# Nanobody replacements against a Meiothermus YlxR domain

A leucine at the end of a helix marked the site, with proline-rich loops nearby. It belonged to the target, a YlxR domain-containing protein from Meiothermus, and the binder was a nanobody. All structures and binding outcomes here were computed, not measured.

Target sequence: MPGKHIPIRQCVACRTRRPKRELLRIVLGEAGPVIDPTGRRPGRGAYVCPDNPECWSEKKLRRFAGAKATELSQALRTLLEGLLPRPS

Starting nanobody: QVQLVESGGGLVQPGGSLRLSCAASGSISDFNAMGWYRQAPGKQRELVAHINMFGIIKYADSVKGRFTISRDNAKNTVYLQMNSLKPEDTAVYYCNERGIRVRNGGRIPIEIYDSWGQGTQVTVSS

Here is the predicted structure of the unmutated complex.
Amino acid sequence: MPGKHIPIRQCVACRTRRPKRELLRIVLGEAGPVIDPTGRRPGRGAYVCPDNPECWSEKKLRRFAGAKATELSQALRTLLEGLLPRPS
Amino acid sequence: QVQLVESGGGLVQPGGSLRLSCAASGSISDFNAMGWYRQAPGKQRELVAHINMFGIIKYADSVKGRFTISRDNAKNTVYLQMNSLKPEDTAVYYCNERGIRVRNGGRIPIEIYDSWGQGTQVTVSS
């Protein structure tokens, strides 16, 4: 079926292969990593599991982000934990 | 500014079903989650079900297996299918939309906004 392929990508942290739509896209920009939830930012993308906090750790992100891994880890944690429900 | 319009509440007998809907409109962030909370008289508001933009779902233990949250991104609408209803499910059900505003390419600062619906009454009684 032409044009009906489900793209698969590998999480840069845990290396699990998942459909692209289930992963959060990250682009390394000039000032460091940028979280790209819509997938529209230009540039080479990498992907991370949005449902596994182990994948947001500085240590697991170091291969991808190098010196910027701390910054990326903090941004992912702030964003993805901010989307969790909170008691009112 | 996000506006939430809830519907689908009502009176139902134990064992019955209801489907709640919540349509969001306005300035909806690319980084968002939606969910349902409930509050019975004399009790604190509690989470019922929550779904984020990635489809990641969380349920309260008391509703697992009976309630199903789903999301139609094209309509910015979240649904709560409530099956096997019990008198303990009687409450006002509130829709919530949580948005996260990001600056400088999603790096700093992050502002978290909550929007709430007016509530819809669900009553489970013989």

Numbering runs sequentially along each chain, not by an antibody scheme. Every replacement was made in the binder's parent sequence, the best design up to that point.

## Methionine 53 to aspartate, lysine 58 to histidine

Predicted binding improved after these CDR2 replacements. Asp53 gave up methionine's contact with target Pro37, while His58 rested on target Pro85 as lysine had. Binder Asn52 gained a hydrogen bond to the backbone of target Leu83, and binder Phe54 reached that leucine, although binder His50 and Arg98 lost backbone bonds nearby. Neither replacement could be credited alone. This design became the parent sequence.

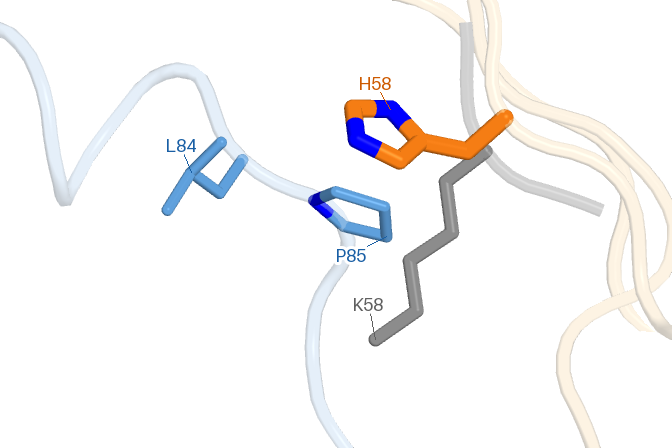
Lysine 58 to histidine beside target Leu84 and Pro85, with the old side chain gray, the new one orange and target residues blue. Throughout, dashed lines are the polar contacts of just the one model drawn; the description keeps to bonds found in a majority of the models.

## Isoleucine 100 to glycine, glycine 106 to serine

The modelled interface was much less stable after these CDR3 replacements. Ile100 had covered target Leu79, Gly82 and Leu83, and glycine left no side chain to do so. Ser106 lost glycine's glancing contact with target Ile35, and CDR1 also lost packing. Uncovering the helix was a plausible cost.

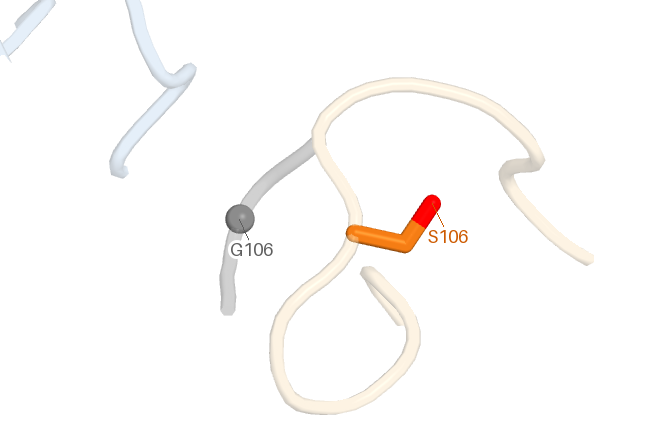
Glycine 106 to serine, with the old binder overlaid on the new pose and no target residue near enough to draw.

## Glycine 105 to arginine, isoleucine 110 to leucine

Relative to the parent sequence, this design was predicted to be a roughly equivalent binder. In CDR3, Gly105 had grazed target Val34, whereas Arg105 hydrogen-bonded through its backbone to target Arg41. Leu110 kept target Thr78 and Leu79 but lost Ala75. Neither replacement was carried forward.

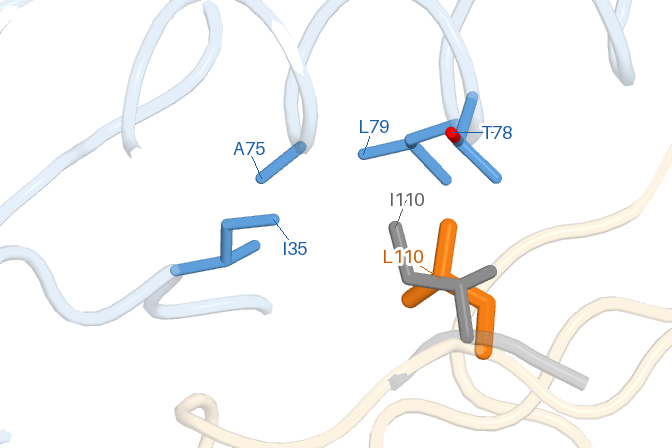
Isoleucine 110 to leucine beside target Ile35, Ala75, Thr78 and Leu79.

## Aspartate 30 to tyrosine, phenylalanine 54 to histidine

Predicted binding fell sharply. In CDR1, Tyr30 met target Thr38 instead of Pro37. Phe54 had lain against target Glu22, Leu23, Leu24, Pro50 and Leu83; His54 kept only Glu22 and hydrogen-bonded to target Arg18 and Asp51. The pose shifted, and binder Phe31 left target Ile35, Leu79 and Leu83. The new polar bonds apparently did not repay the lost hydrophobic packing.

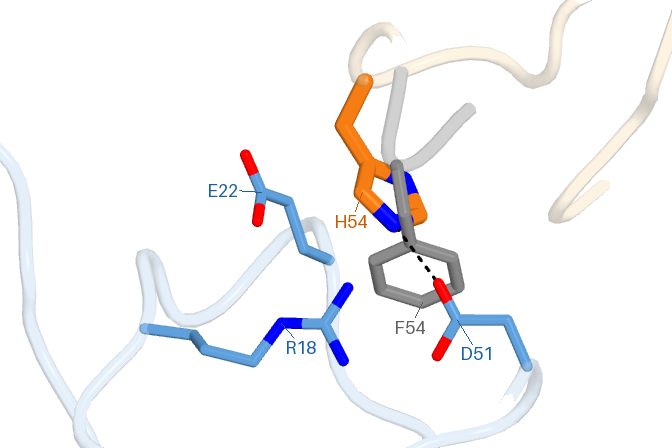
Phenylalanine 54 to histidine near target Arg18, Glu22 and Asp51, with the old binder overlaid on the new pose.

## Asparagine 52 to lysine, isoleucine 56 to leucine

The interface was predicted to be far less stable, and no reliable pose emerged. Asn52 had bonded to the backbone of target Leu83, and Ile56 had rested on target Pro50 and Asp51. A long lysine might not reproduce a short amide's bond, but the replacements could not be judged separately.

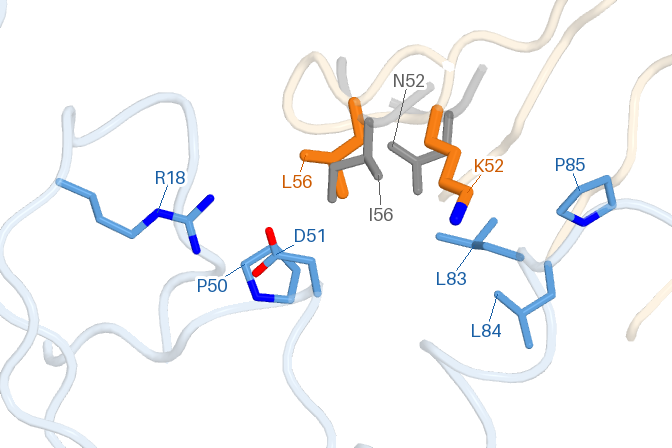
Isoleucine 56 to leucine and asparagine 52 to lysine, with target Arg18, Pro50, Asp51, Leu83, Leu84 and Pro85.

## Phenylalanine 31 to tyrosine, asparagine 104 to glutamine

These replacements made a better predicted binder than the parent sequence. In CDR1, Tyr31 kept the ring's contacts with target Leu24, Ile35, Pro37, Leu79 and Leu83. In CDR3, Asn104 had lacked a steady partner, but Gln104 hydrogen-bonded to the backbone of target Ile35, perhaps thanks to its extra methylene. Binder Asn52 also settled against target Leu83. Both replacements were carried forward.

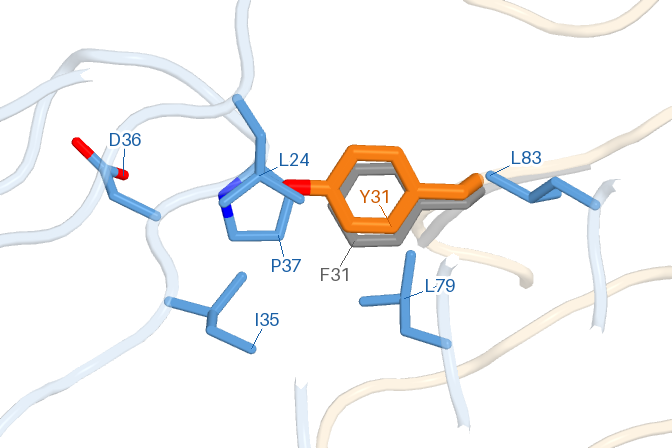
Phenylalanine 31 to tyrosine among target Leu24, Ile35, Asp36, Pro37, Leu79 and Leu83.

## Isoleucine 56 to serine, isoleucine 108 to leucine

Computed binding was greatly reduced. Small, polar Ser56 no longer reached target Pro50 and Asp51. In CDR3, Leu108 lost isoleucine's packing on target Pro33, Ile35 and Ala75, a hint that branching could matter as well as hydrophobicity. The parent sequence stood.

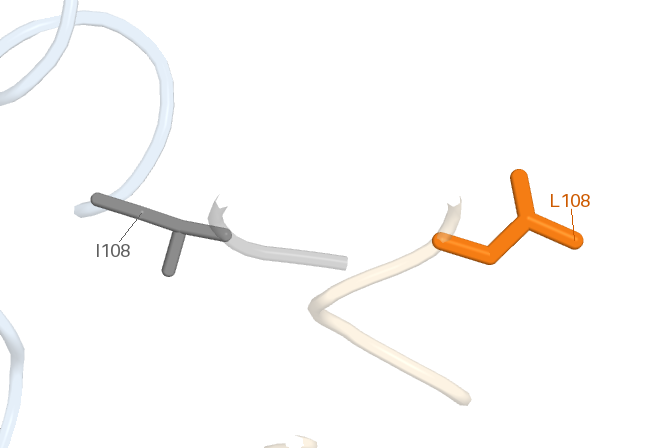
Isoleucine 108 to leucine, with the old binder overlaid on the new pose and no target residue in drawing range.

## Aspartate 30 to threonine, glycine 106 to asparagine

The modelled interface was much less stable. Thr30 still met target Pro37, while Asn106 lost glycine's faint contacts with target Ala31 and Glu71. Binder Tyr31 left target Ile35, and binder Arg98 lost its bond to the backbone of target Gly82. These changes explained the large drop only partly; CDR3 may have needed glycine's backbone freedom.

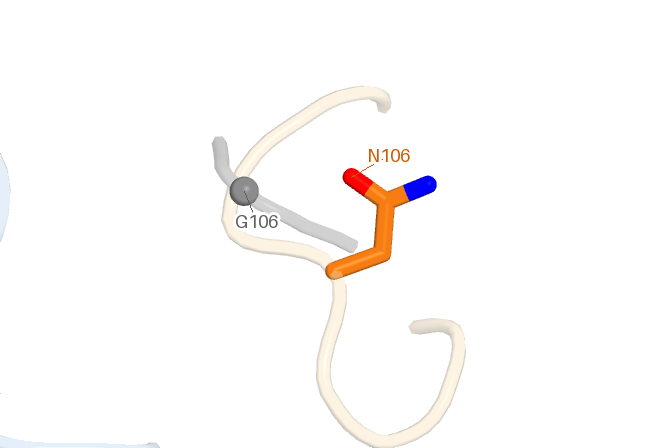
Glycine 106 to asparagine, with the old binder overlaid on the new pose and no target residue close by.

## Asparagine 52 to leucine, isoleucine 56 to lysine, isoleucine 110 to proline

This design was predicted to be a far poorer binder than the parent sequence. Leu52 still touched target Leu83, but its hydrocarbon side chain could not hydrogen-bond. Lys56 lost target Pro50 and only brushed Asp51, despite the opposite charges. Pro110 kept target Leu79 and exchanged Thr78 for Ile35, which binder Tyr31 left.

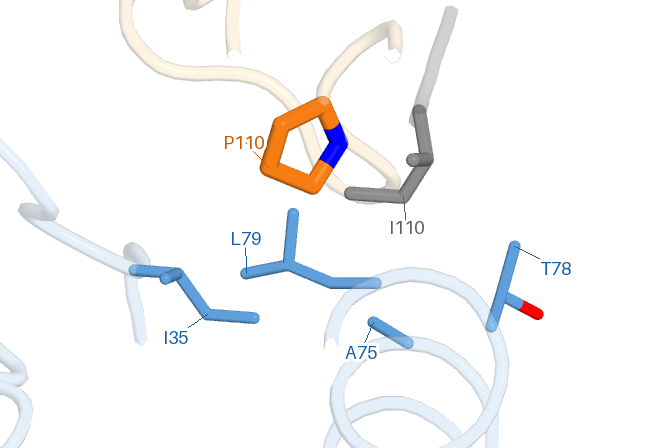
Isoleucine 110 to proline beside target Ile35, Ala75, Thr78 and Leu79.

## Histidine 50 to phenylalanine, isoleucine 56 to alanine, valine 102 to phenylalanine

Predicted binding dropped steeply. Phe50 kept histidine's contacts with target Leu84 and Pro85, but Ala56 fell short of target Pro50 and Asp51. In CDR3, Phe102 spread from target Ile35 to Pro37 and Leu79, possibly crowding binder Tyr31, which lost Ile35. Binder Asn52 also let go of target Leu83.

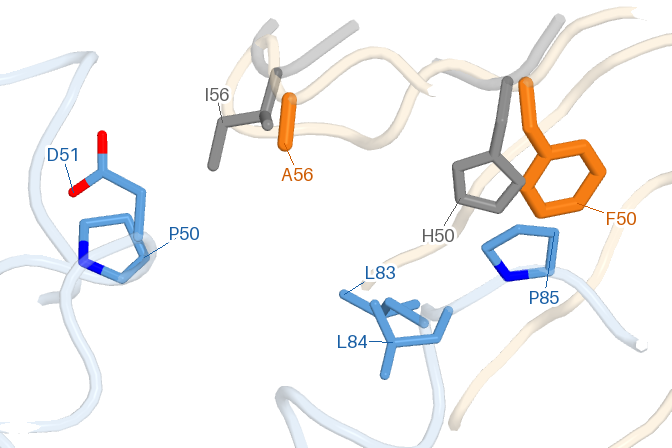
Histidine 50 to phenylalanine and isoleucine 56 to alanine, with target Pro50, Asp51, Leu83, Leu84 and Pro85.

## Phenylalanine 54 to isoleucine, isoleucine 110 to valine

The interface was expected to be far less stable, and the binder could not be placed with confidence. Phe54 had spanned target Glu22 to Leu24, Pro50 and Leu83, while Ile110 had covered target Thr78 and Leu79. Both new side chains were hydrophobic but smaller, and may have filled these surfaces poorly.

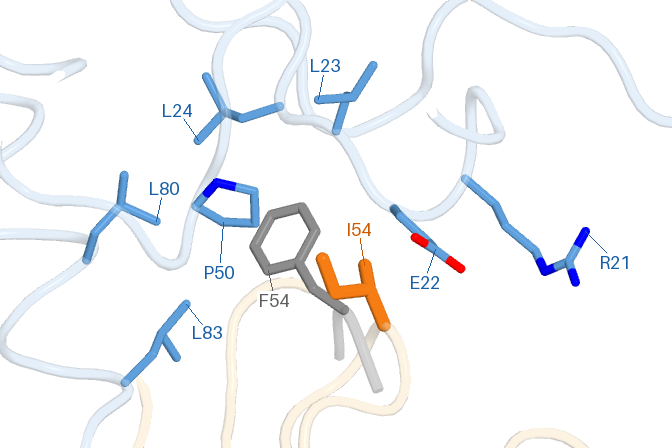
Phenylalanine 54 to isoleucine, overlaid on the earlier pose among target Arg21, Glu22, Leu23, Leu24, Pro50, Leu80 and Leu83.

## Alanine 33 to leucine, glutamine 104 to methionine

These replacements made a much poorer predicted binder. In CDR1, Leu33 touched target Leu83 as alanine had, and binder His50 lost target Leu84, perhaps through crowding. Met104, lacking an amide, lost the bond to the backbone of target Ile35 and found no other steady contact.

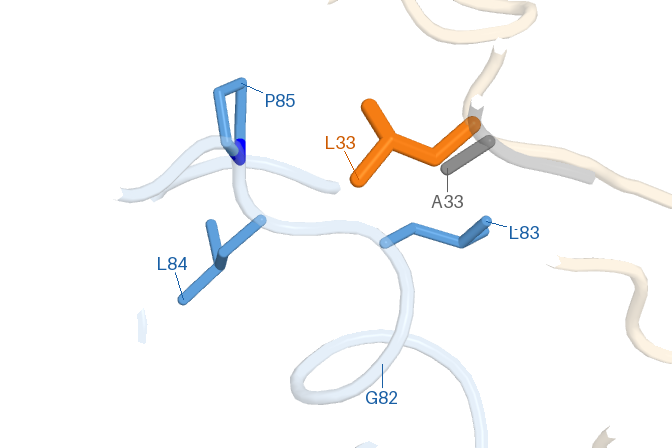
Alanine 33 to leucine beside target Gly82, Leu83, Leu84 and Pro85.

## Asparagine 52 to histidine, glycine 106 to asparagine, isoleucine 112 to threonine

Computed binding was greatly reduced, with no trustworthy pose. Asn52 had both bonded to and rested against target Leu83. Gly106 had only skimmed target Ala31 and Glu71, and Ile112 of CDR3 had skimmed target Thr78. Disturbing the Asn52 bond or the CDR3 backbone were both possible causes.

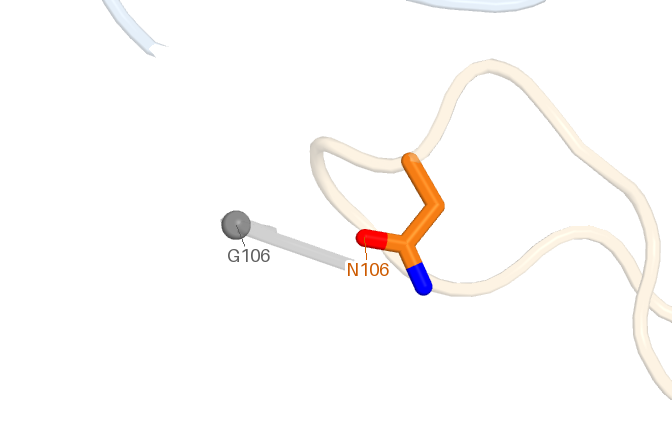
Glycine 106 to asparagine, overlaid on the earlier pose with no target residue near enough to draw.

## Asparagine 52 to tyrosine, glycine 106 to asparagine, isoleucine 108 to phenylalanine

The predicted interface was far less stable, and its pose was again unresolved. Bulky rings replaced Asn52 at target Leu83 and Ile108 at target Pro33, Ile35 and Ala75, while position 106 lost its flexible glycine. The rings may not have fitted, though no single cause was isolated.

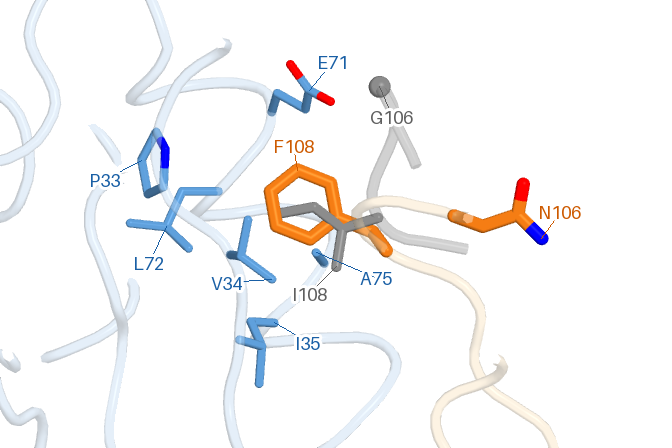
Isoleucine 108 to phenylalanine and glycine 106 to asparagine, with target Pro33, Val34, Ile35, Glu71, Leu72 and Ala75.

## Tyrosine 31 to leucine, isoleucine 100 to valine

This design was predicted to be a poorer binder than the parent sequence. Leu31 kept target Pro37 and Leu83 but lost Leu24, Ile35 and Leu79. Val100 kept target Leu79 and Leu83 but lost Gly82, and binder Asn52 came away from Leu83. The smaller side chains seemed to underfill the hydrophobic patch.

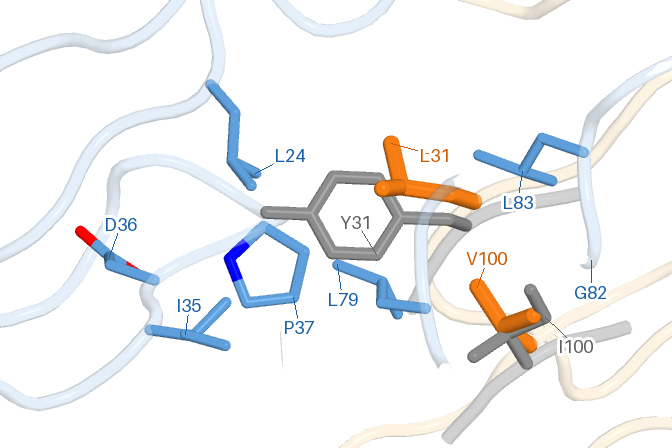
Tyrosine 31 to leucine and isoleucine 100 to valine, with target Leu24, Ile35, Asp36, Pro37, Leu79, Gly82 and Leu83.

## Asparagine 32 to serine, glycine 99 to serine, proline 109 to arginine

Predicted binding improved. In CDR1, Ser32 grazed target Leu83 as asparagine had, and CDR3 positions 99 and 109 had no steady target contact before or after. Binder Gln104 gained packing on target Ile35. Direct contacts explained little, so an effect on loop shape was only a guess. This design became the parent sequence.

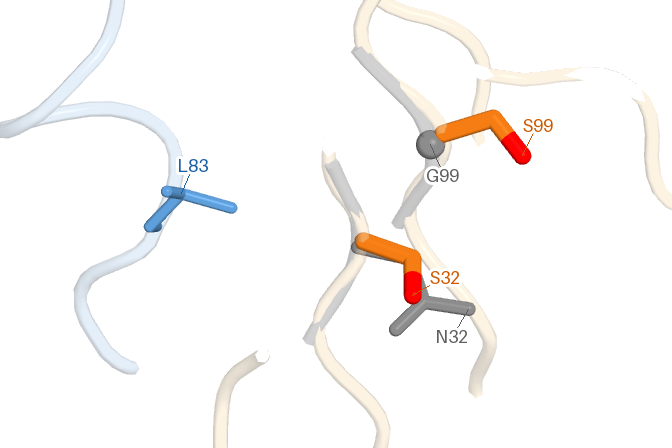
Asparagine 32 to serine and glycine 99 to serine, with target Leu83.

## Phenylalanine 54 to tyrosine, isoleucine 100 to arginine

The modelled interface was much less stable. Tyr54 kept target Glu22, Leu23 and Pro50 but lost Leu24 and Leu83. Arg100 kept target Leu79 and Gly82 but also lost Leu83, and binder Ile56 left target Pro50. A hydroxyl and a charge may have suited this leucine-rich surface badly.

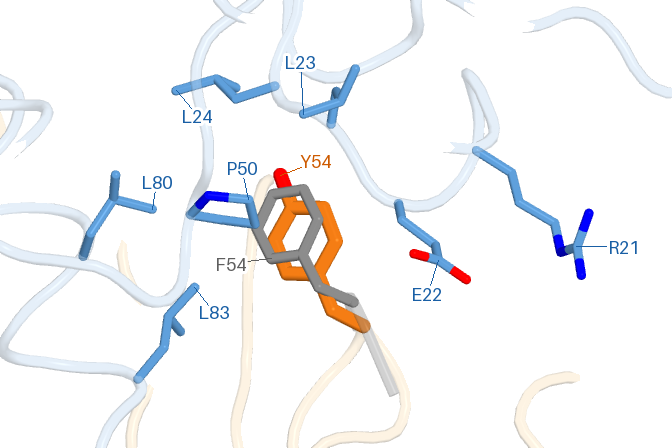
Phenylalanine 54 to tyrosine among target Arg21, Glu22, Leu23, Leu24, Pro50, Leu80 and Leu83.

## The resulting design and the target's preferences

The best design carried Tyr31, Ser32, Asp53, His58, Ser99, Gln104 and Arg109. It was predicted to bind far better than the starting nanobody, with a confidently modelled interface.

Final nanobody: QVQLVESGGGLVQPGGSLRLSCAASGSISDYSAMGWYRQAPGKQRELVAHINDFGIIHYADSVKGRFTISRDNAKNTVYLQMNSLKPEDTAVYYCNERSIRVRQGGRIRIEIYDSWGQGTQVTVSS

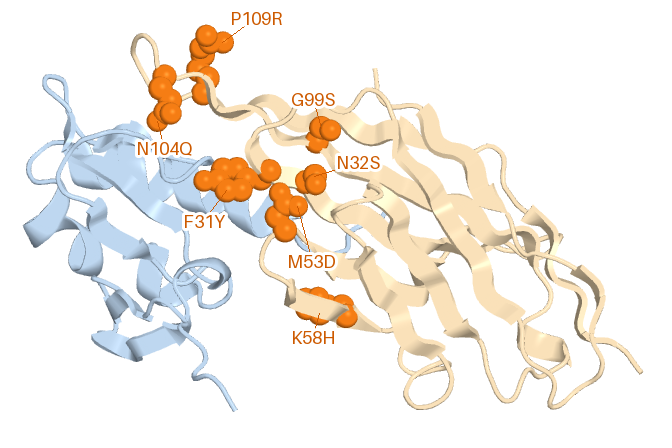
The final complex, with the target pale blue, the binder pale orange and side chains that differ from the start as orange spheres.

The predictions favored hydrophobic cover around target Leu83: an aromatic ring at binder position 31, phenylalanine at 54 and isoleucine at 100. They also favored binder Ile56 against target Pro50, and Ile108 with isoleucine or perhaps leucine at 110 along the target helix. Binder Leu47, His50 and His58 covered target Pro85. The favored polar contacts reached the target's backbone, from binder Asn52 to Leu83, Gln104 to Ile35, Arg98 to Gly82 and Tyr37 to Arg86.

The predictions disfavored smaller or more polar side chains at binder positions 54, 56 and 100, added bulk at 33 or 102, and replacing Asn52 or Gly106. Because replacements always came in groups, these preferences remained inferences, firmest where several designs agreed.